# Substitutions in a nanobody designed against thioredoxin

The target was thioredoxin from Methanomicrobiales: MAVKVISFYQEGCMGCEEQTPILREAEKDLGIKIEEIDAVKNPEYIKKYNLRVTPTTIVFDGDEVRERMEGLVHREDLEAAIRRHLTEPLPR

The starting nanobody, numbered sequentially along its chain, was: EVQLVESGGGLVKPGGSLRLSCAASGFTISNYPNFWFRQAPGKEREFVSAIESSGITRYADSVKGRFTISRDNAKNSLYLQMNSLRAEDTAVYYCVTFAQVGYGFRIYWGQGTLVTVSS

Structure prediction before any mutation:
């Protein structure tokens, strides 16, 4: 099954700004893409994913939410959450 | 303490108009993005309208041209002018604001106000 990771942010959010480089490190370490979506510009997601704070990072397996990380999440925790759902080995 | 309190709901005939109000306390409403959401009976909550801190407004396709979002900064209040109401507009309407808390933003919801559009 395909893992999808989305981080919801808004402009001016300092924690979101700090989250971005952590997302890029996780992409590199895990060989995946992590999408960033502006929750203000895409407000349908506020209800759809019950967003309560930004940043909020969600790991999907298909259409199902598997992990929800509210607030700034450090690289180790982020990567561990994603790894639990990966089906492919990490690239070297 | 951040609070959002909606008012102005009621019973209205199709084609009629209502103005909803949302009084904000504990923060300055114009500093943050504000939204109206609604939940019709048996349905999930859905986006209706937004106004960004900059003043840029957005609307769901289903309400464009009929609804107008606005703010009154002196009263620290958000409004939704609803015209040409239809039965499908029947819902509980919620005021929503993203407001900064520390390094992140929290999303606050009011308790809702009921709008019933019926003959």

Every structure and binding outcome here was a computed prediction, not a measurement.

Round 1 changed F to V at position 105, in the binder's CDR3 loop. Modelled in complex with the target, the variant seemed about as strong a binder, and the start remained the parent sequence. Like phenylalanine, valine rested against target Q10 and C13 and made a backbone hydrogen bond to target T54. A smaller hydrophobic side chain apparently sufficed here.

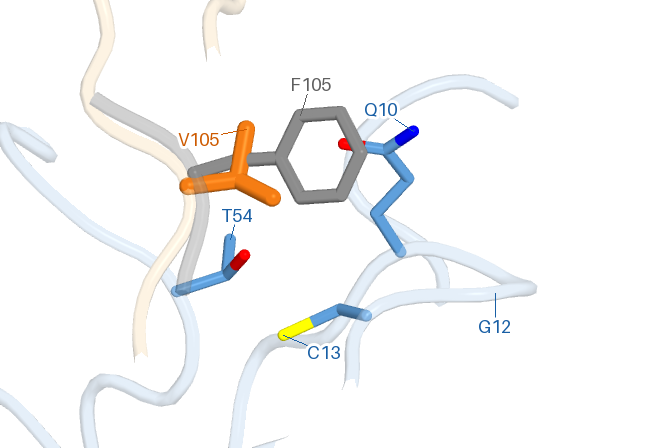
F to V at position 105, with the old side chain in gray, the new one in orange, and target Q10, G12, C13 and T54 in blue. Throughout, dashed lines are the polar contacts of just the one model drawn; the text follows the consensus of the predictions, so the two can differ.

Round 2 combined P to I at position 33 in CDR1 with Q to V at position 100 and I to M at position 107 in CDR3. Predicted binding strength shrank sharply. In the parent sequence, P33 touched target V40, Q100 grazed target M14, and I107 lay against target I46, L51 and R52. The variant could not be placed reliably on the target, and the loss could not be assigned to any one substitution.

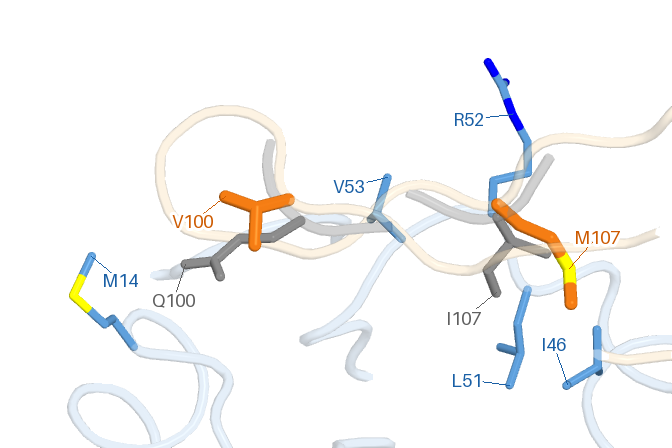
I to M at position 107 and Q to V at position 100, with target M14, I46, L51, R52 and V53.

When round 3 introduced F to D at position 35 in CDR1, binding was predicted to weaken greatly. The phenylalanine had covered a nonpolar patch formed by target V40, P43 and I46. No trustworthy complex emerged with aspartate, plausibly because burying a charge there would strip away its water and offer no polar partner in return.

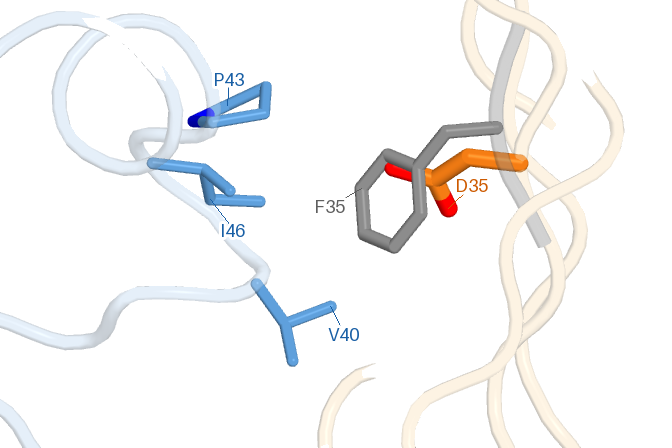
F to D at position 35, beside target V40, P43 and I46.

Round 4 brought together P to V at position 33, Y to F at position 103 in CDR3, and I to L at position 107. The modelled variant appeared to be a much stronger binder and became the parent sequence. V33 kept the contact with target V40. F103, lacking tyrosine's hydroxyl, stayed on target M14 but left E18. L107 kept target I46 and the backbone hydrogen bond to R52, while losing L51.

Nearby, binder F98 shifted from target Q10 and A39 toward V53 and T54, and binder R106 also reached target V53. CDR3 may have settled better along this target loop, but no single substitution could take the credit.

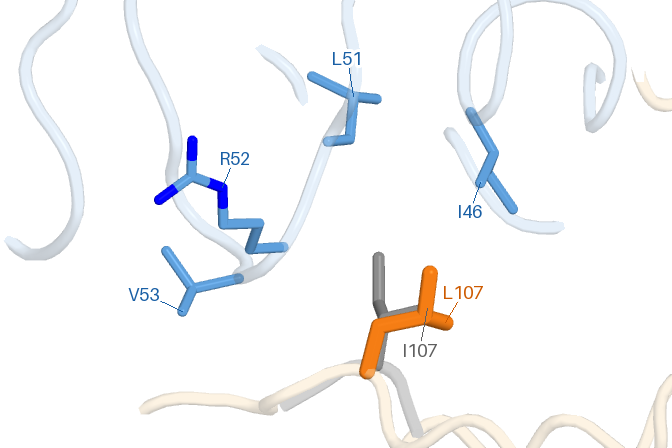
I to L at position 107, with target I46, L51, R52 and V53.

Round 5 changed L to F at position 107, and the computed strength of binding fell steeply. Leucine had fitted against target I46 and R52, whereas the variant had no dependable bound arrangement. The rigid ring may have been too bulky for a spot where the two backbones came close enough to hydrogen bond.

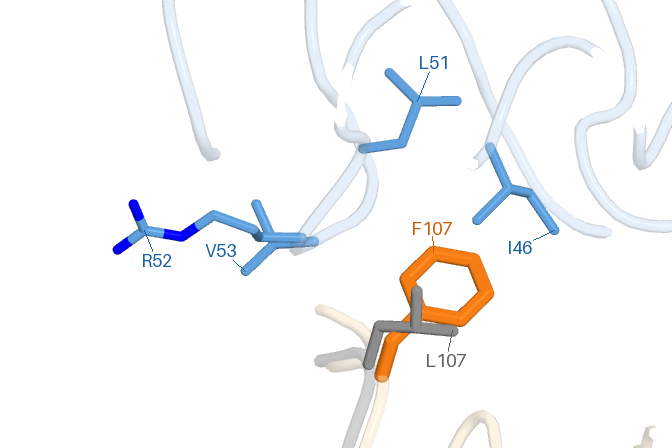
L to F at position 107, near target I46, L51, R52 and V53.

With R to P at position 106 in round 6, binding was expected to weaken. Both residues touched target V53, and other binder residues even gained contacts, so the contacts did not explain the decline. Proline restricts the backbone, which could have strained a stretch of CDR3 that was hydrogen bonded to the target on either side.

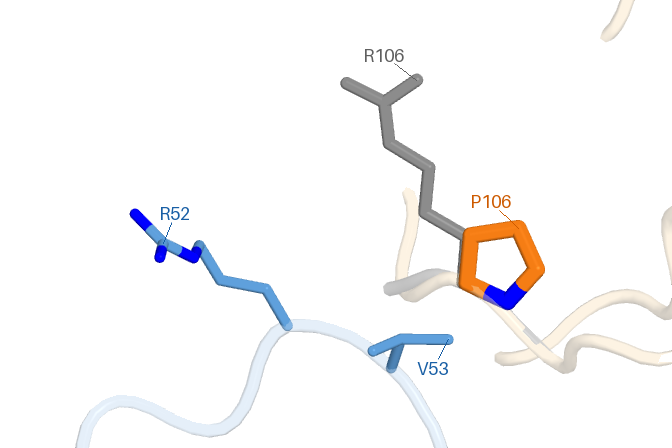
R to P at position 106, beside target R52 and V53.

Round 7 tried F to N at position 105, and the model suggested a far weaker binder. Asparagine kept the backbone bond to target T54 and added a hydrogen bond to Q10, but lost the contact with C13. Since valine had been tolerated, the likely problem was the loss of nonpolar surface, which the extra hydrogen bond did not offset.

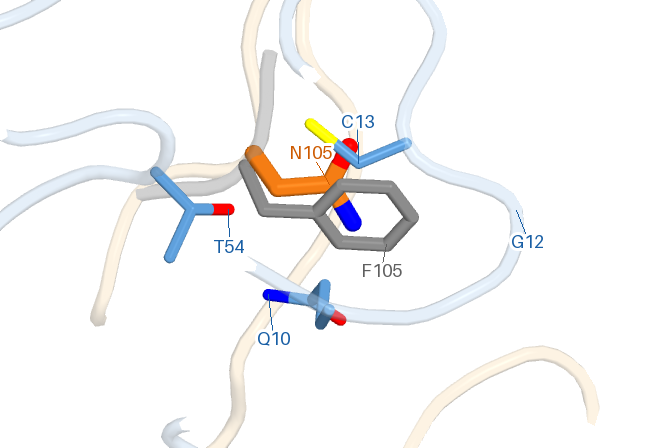
F to N at position 105, with target Q10, G12, C13 and T54.

Round 8 changed G to N at position 104, F to Y at position 105 and R to E at position 106. Predicted binding strength held roughly steady, and the parent sequence stayed. N104 leaned on target V53, where glycine had only brushed C13 and T54. Y105 preserved phenylalanine's contacts, while E106 kept only a faint touch on target V53 and R52. Even a charge reversal was tolerated in this company, though gains and losses might have cancelled.

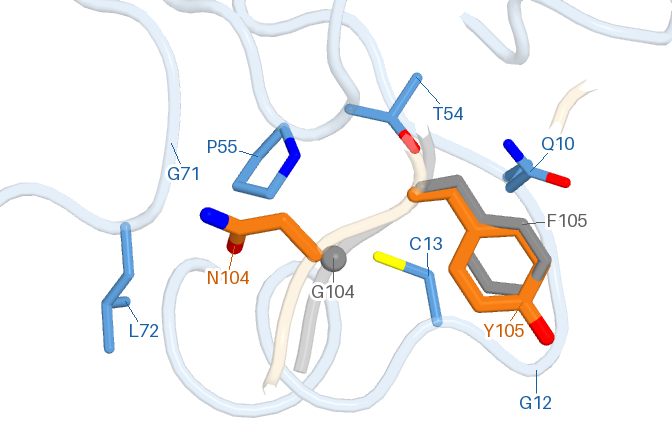
F to Y at position 105 and G to N at position 104, with target Q10, G12, C13, T54, P55, G71 and L72.

When round 9 introduced F to Y at position 105 alone, binding was predicted to stay about the same, and the substitution was not kept. The ring still lay on target Q10 and C13, with the backbone bond to T54 intact. The added hydroxyl seemed neither to help nor to interfere.

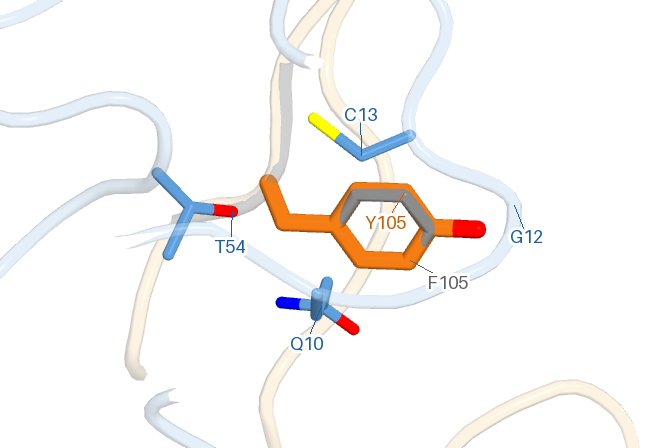
F to Y at position 105, near target Q10, G12, C13 and T54.

Round 10 changed F to M at position 35. In the modelled complex, this variant looked like a weaker binder. Methionine touched target I46 just as phenylalanine had, so no missing partner accounted for the result. A flat, rigid ring may cover this target helix better than a flexible chain does.

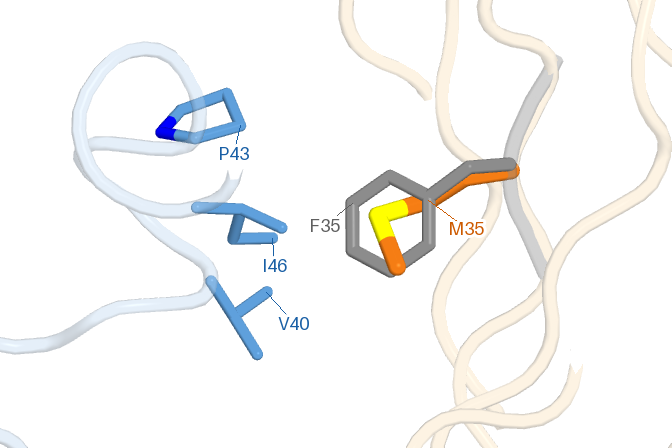
F to M at position 35, with target V40, P43 and I46.

For R to Y at position 58 in CDR2, tried in round 11, the predicted strength of binding dropped. Arginine had donated a hydrogen bond to the backbone of target V40 and lain alongside K41. Tyrosine lost the bond and only skimmed K41, suggesting that arginine's long reach and hydrogen-bonding tip suited this target loop.

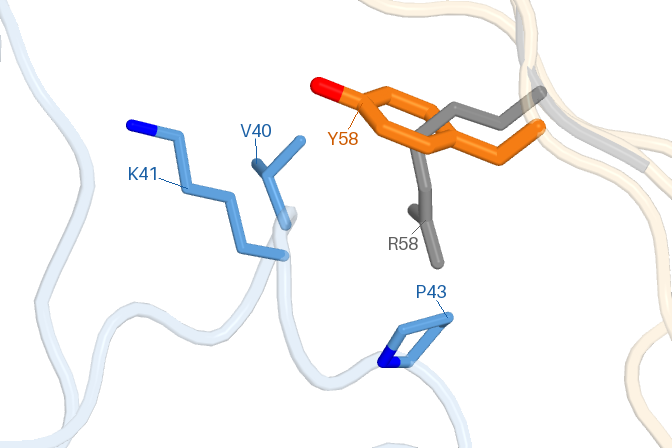
R to Y at position 58, beside target V40, K41 and P43.

Round 12 introduced E to W at position 52 of the binder, also in CDR2, and binding was expected to weaken. Glutamate had hardly reached target V40, while tryptophan pressed against K41. Meanwhile, binder R58 moved its hydrogen bond from the backbone of target V40 to that of K41. Disturbing this neighbour may have cost more than the new packing supplied.

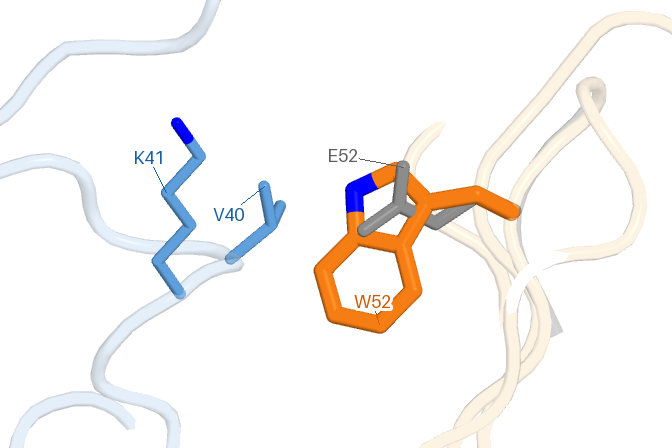
E to W at position 52, with target V40 and K41.

Round 13 changed F to W at position 98 in CDR3. Modelled with the target, the variant was seemingly a stronger binder, and it became the parent sequence. Phenylalanine had touched target V53 and T54. Tryptophan kept those and extended to Q10, A39, I46, L51 and R52. Its larger ring system probably filled space between the target's loops and helix that phenylalanine had left open.

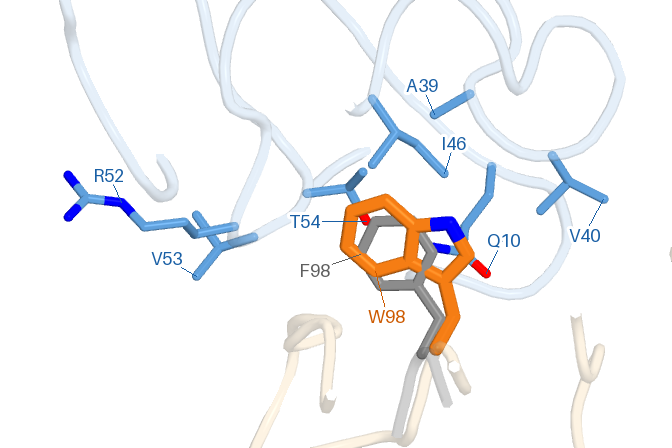
F to W at position 98, among target Q10, A39, V40, I46, R52, V53 and T54.

Round 14 changed F to Y at position 103, restoring the starting residue. Computed binding strength was essentially unchanged, so phenylalanine stayed. Tyrosine kept the packing on target M14 and the backbone bond to G15, and it gained E18 while losing a backbone bond to M14. Either ring seemed to suit this target helix.

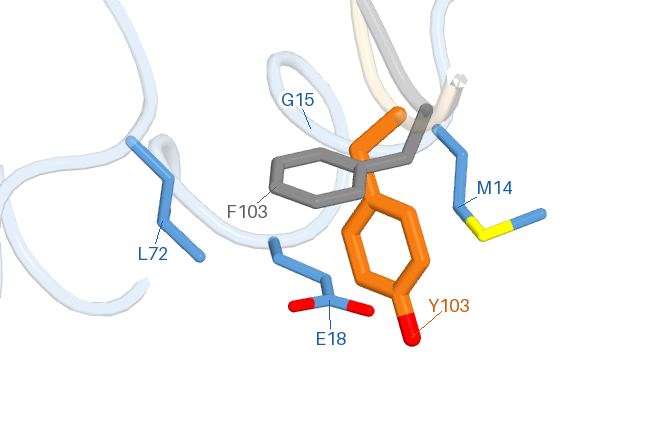
F to Y at position 103, near target M14, G15, E18 and L72.

When round 15 introduced A to V at position 99 in CDR3, binding was predicted to improve, and the substitution joined the parent sequence. Neither residue touched the target consistently, so direct contacts offered no explanation. Branched valine might have steadied the loop next to binder W98.

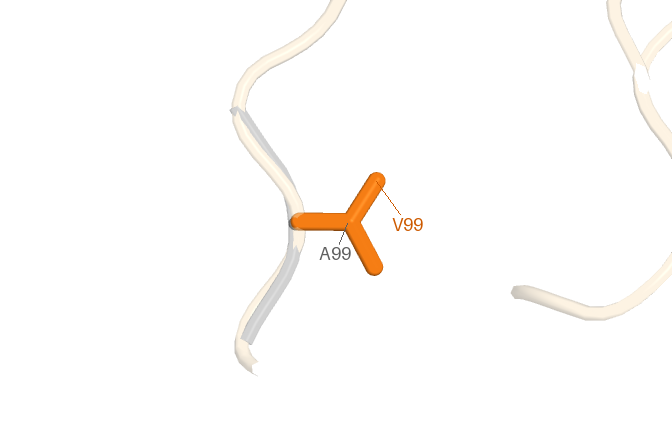
A to V at position 99, with no target residue close enough to be drawn.

Round 16 tried G to S at position 104. The modelled variant seemed no different as a binder and was not carried forward. Glycine had grazed target C13 and T54, and serine made similarly light contact with V53, T54, P55 and G71. Binder R45 lost its contact with target K47. There appeared to be room for a small side chain, but little to gain from it.

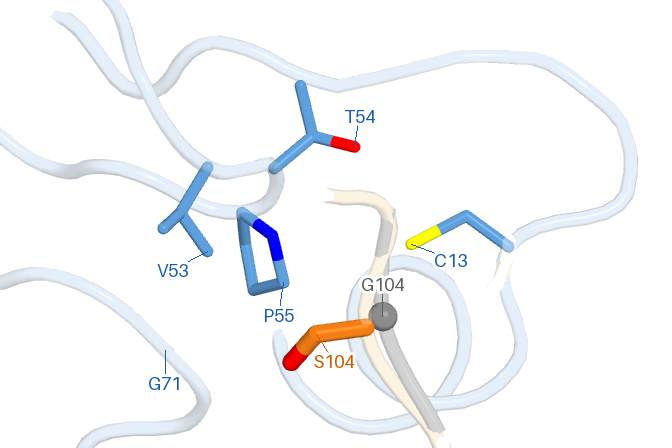
G to S at position 104, with target C13, V53, T54, P55 and G71.

For L to M at position 107 in round 17, predicted binding strength fell sharply. Methionine retained leucine's contacts with target I46 and R52, including the backbone bond. Elsewhere, however, binder F37 lost target P43, and binder W98 lost target I46. Leucine's branched shape may have supported the surrounding packing, although these changes looked modest for so large a drop.

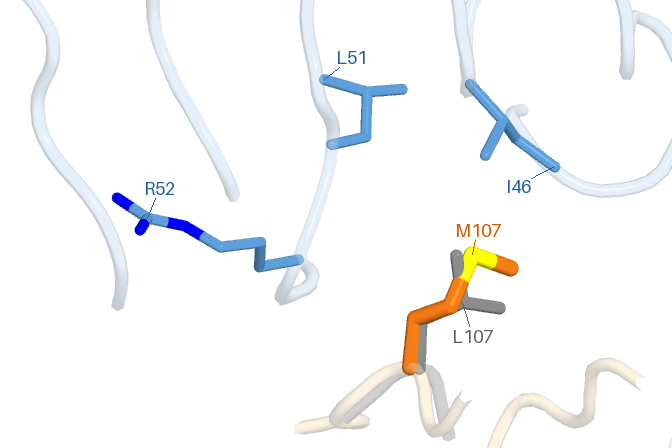
L to M at position 107, beside target I46, L51 and R52.

Round 18 introduced W to F at position 98, F to K at position 105 and L to A at position 107, and binding was expected to weaken severely. F98 gave up target A39, R52 and T54, while A107 no longer reached target I46. K105 kept the earlier contacts and added a hydrogen bond to the backbone of target E11. In the binder's framework, F37 and R45 came away from target P43 and K47. Reduced hydrophobic packing was a plausible cause, though each substitution's share was unclear.

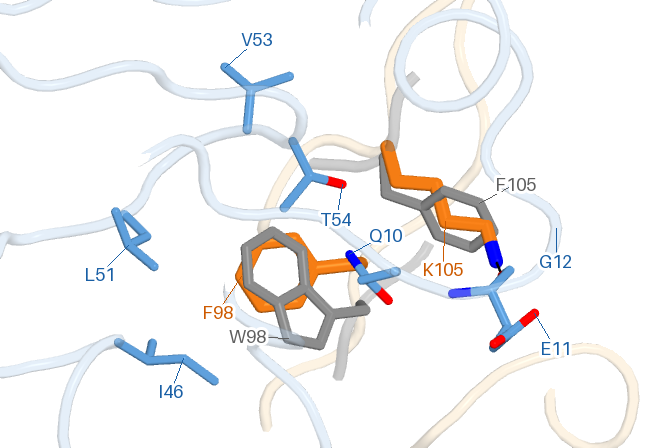
W to F at position 98 and F to K at position 105, with target Q10, E11, G12, I46, L51, V53 and T54.

Round 19 changed R to I at position 58, and the modelled variant appeared to be a weaker binder. Isoleucine made no lasting contact with the target, and its short nonpolar side chain could not replace arginine's hydrogen bond to the backbone of target V40. Binder R45 also lost target K47. As with tyrosine, the missing bond was the likeliest explanation.

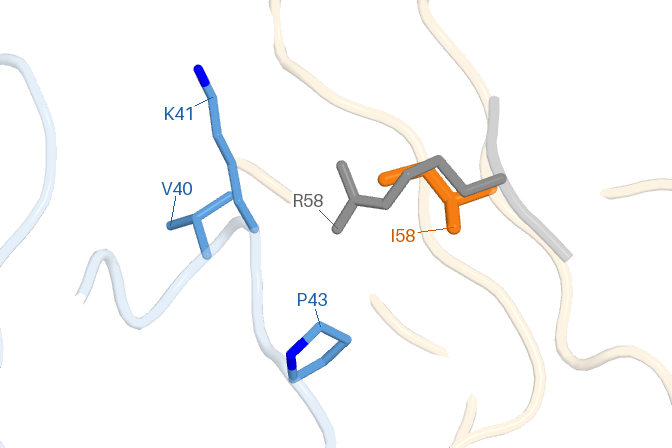
R to I at position 58, near target V40, K41 and P43.

The best design overall was the parent sequence from round 15, which had a confidently modelled interface and was predicted to bind far better than the start. It carried P to V at position 33, F to W at position 98, A to V at position 99, Y to F at position 103 and I to L at position 107.

Its sequence was: EVQLVESGGGLVKPGGSLRLSCAASGFTISNYVNFWFRQAPGKEREFVSAIESSGITRYADSVKGRFTISRDNAKNSLYLQMNSLRAEDTAVYYCVTWVQVGFGFRLYWGQGTLVTVSS

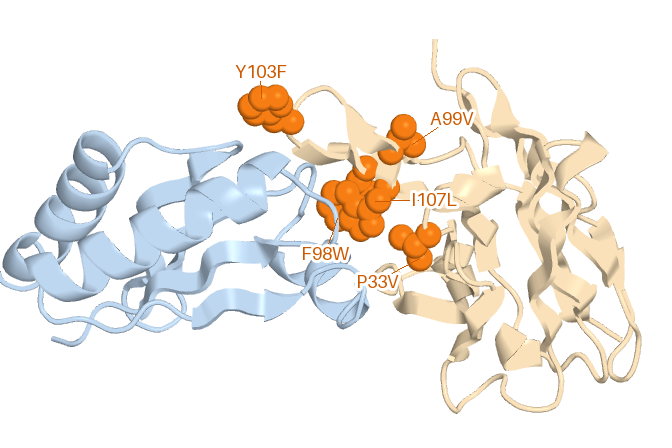
The whole final complex, with the target in pale blue, the binder in pale orange, and side chains that differ from the start as orange spheres.

Against this target, the predictions favored closely fitted hydrophobic side chains around target I46 and the loop from L51 to T54. On the binder, that meant tryptophan at 98, leucine at 107 and phenylalanine at 35, with arginine at 58 bonding to the backbone of target V40. Valine was preferred to alanine at 99 despite having no steady contact. Framework residues F37 and F47 covered target P43, and binder E44 formed a salt bridge with target K47, though these positions were never varied.

CDR3 also held the target through backbone hydrogen bonds at binder positions 103, 105 and 107. The predictions accepted phenylalanine or tyrosine at 103, and either of those or valine at 105. They disfavored asparagine at 105, proline at 106, methionine or phenylalanine at 107, methionine and especially aspartate at 35, tryptophan at 52, and tyrosine or isoleucine in place of the arginine at 58.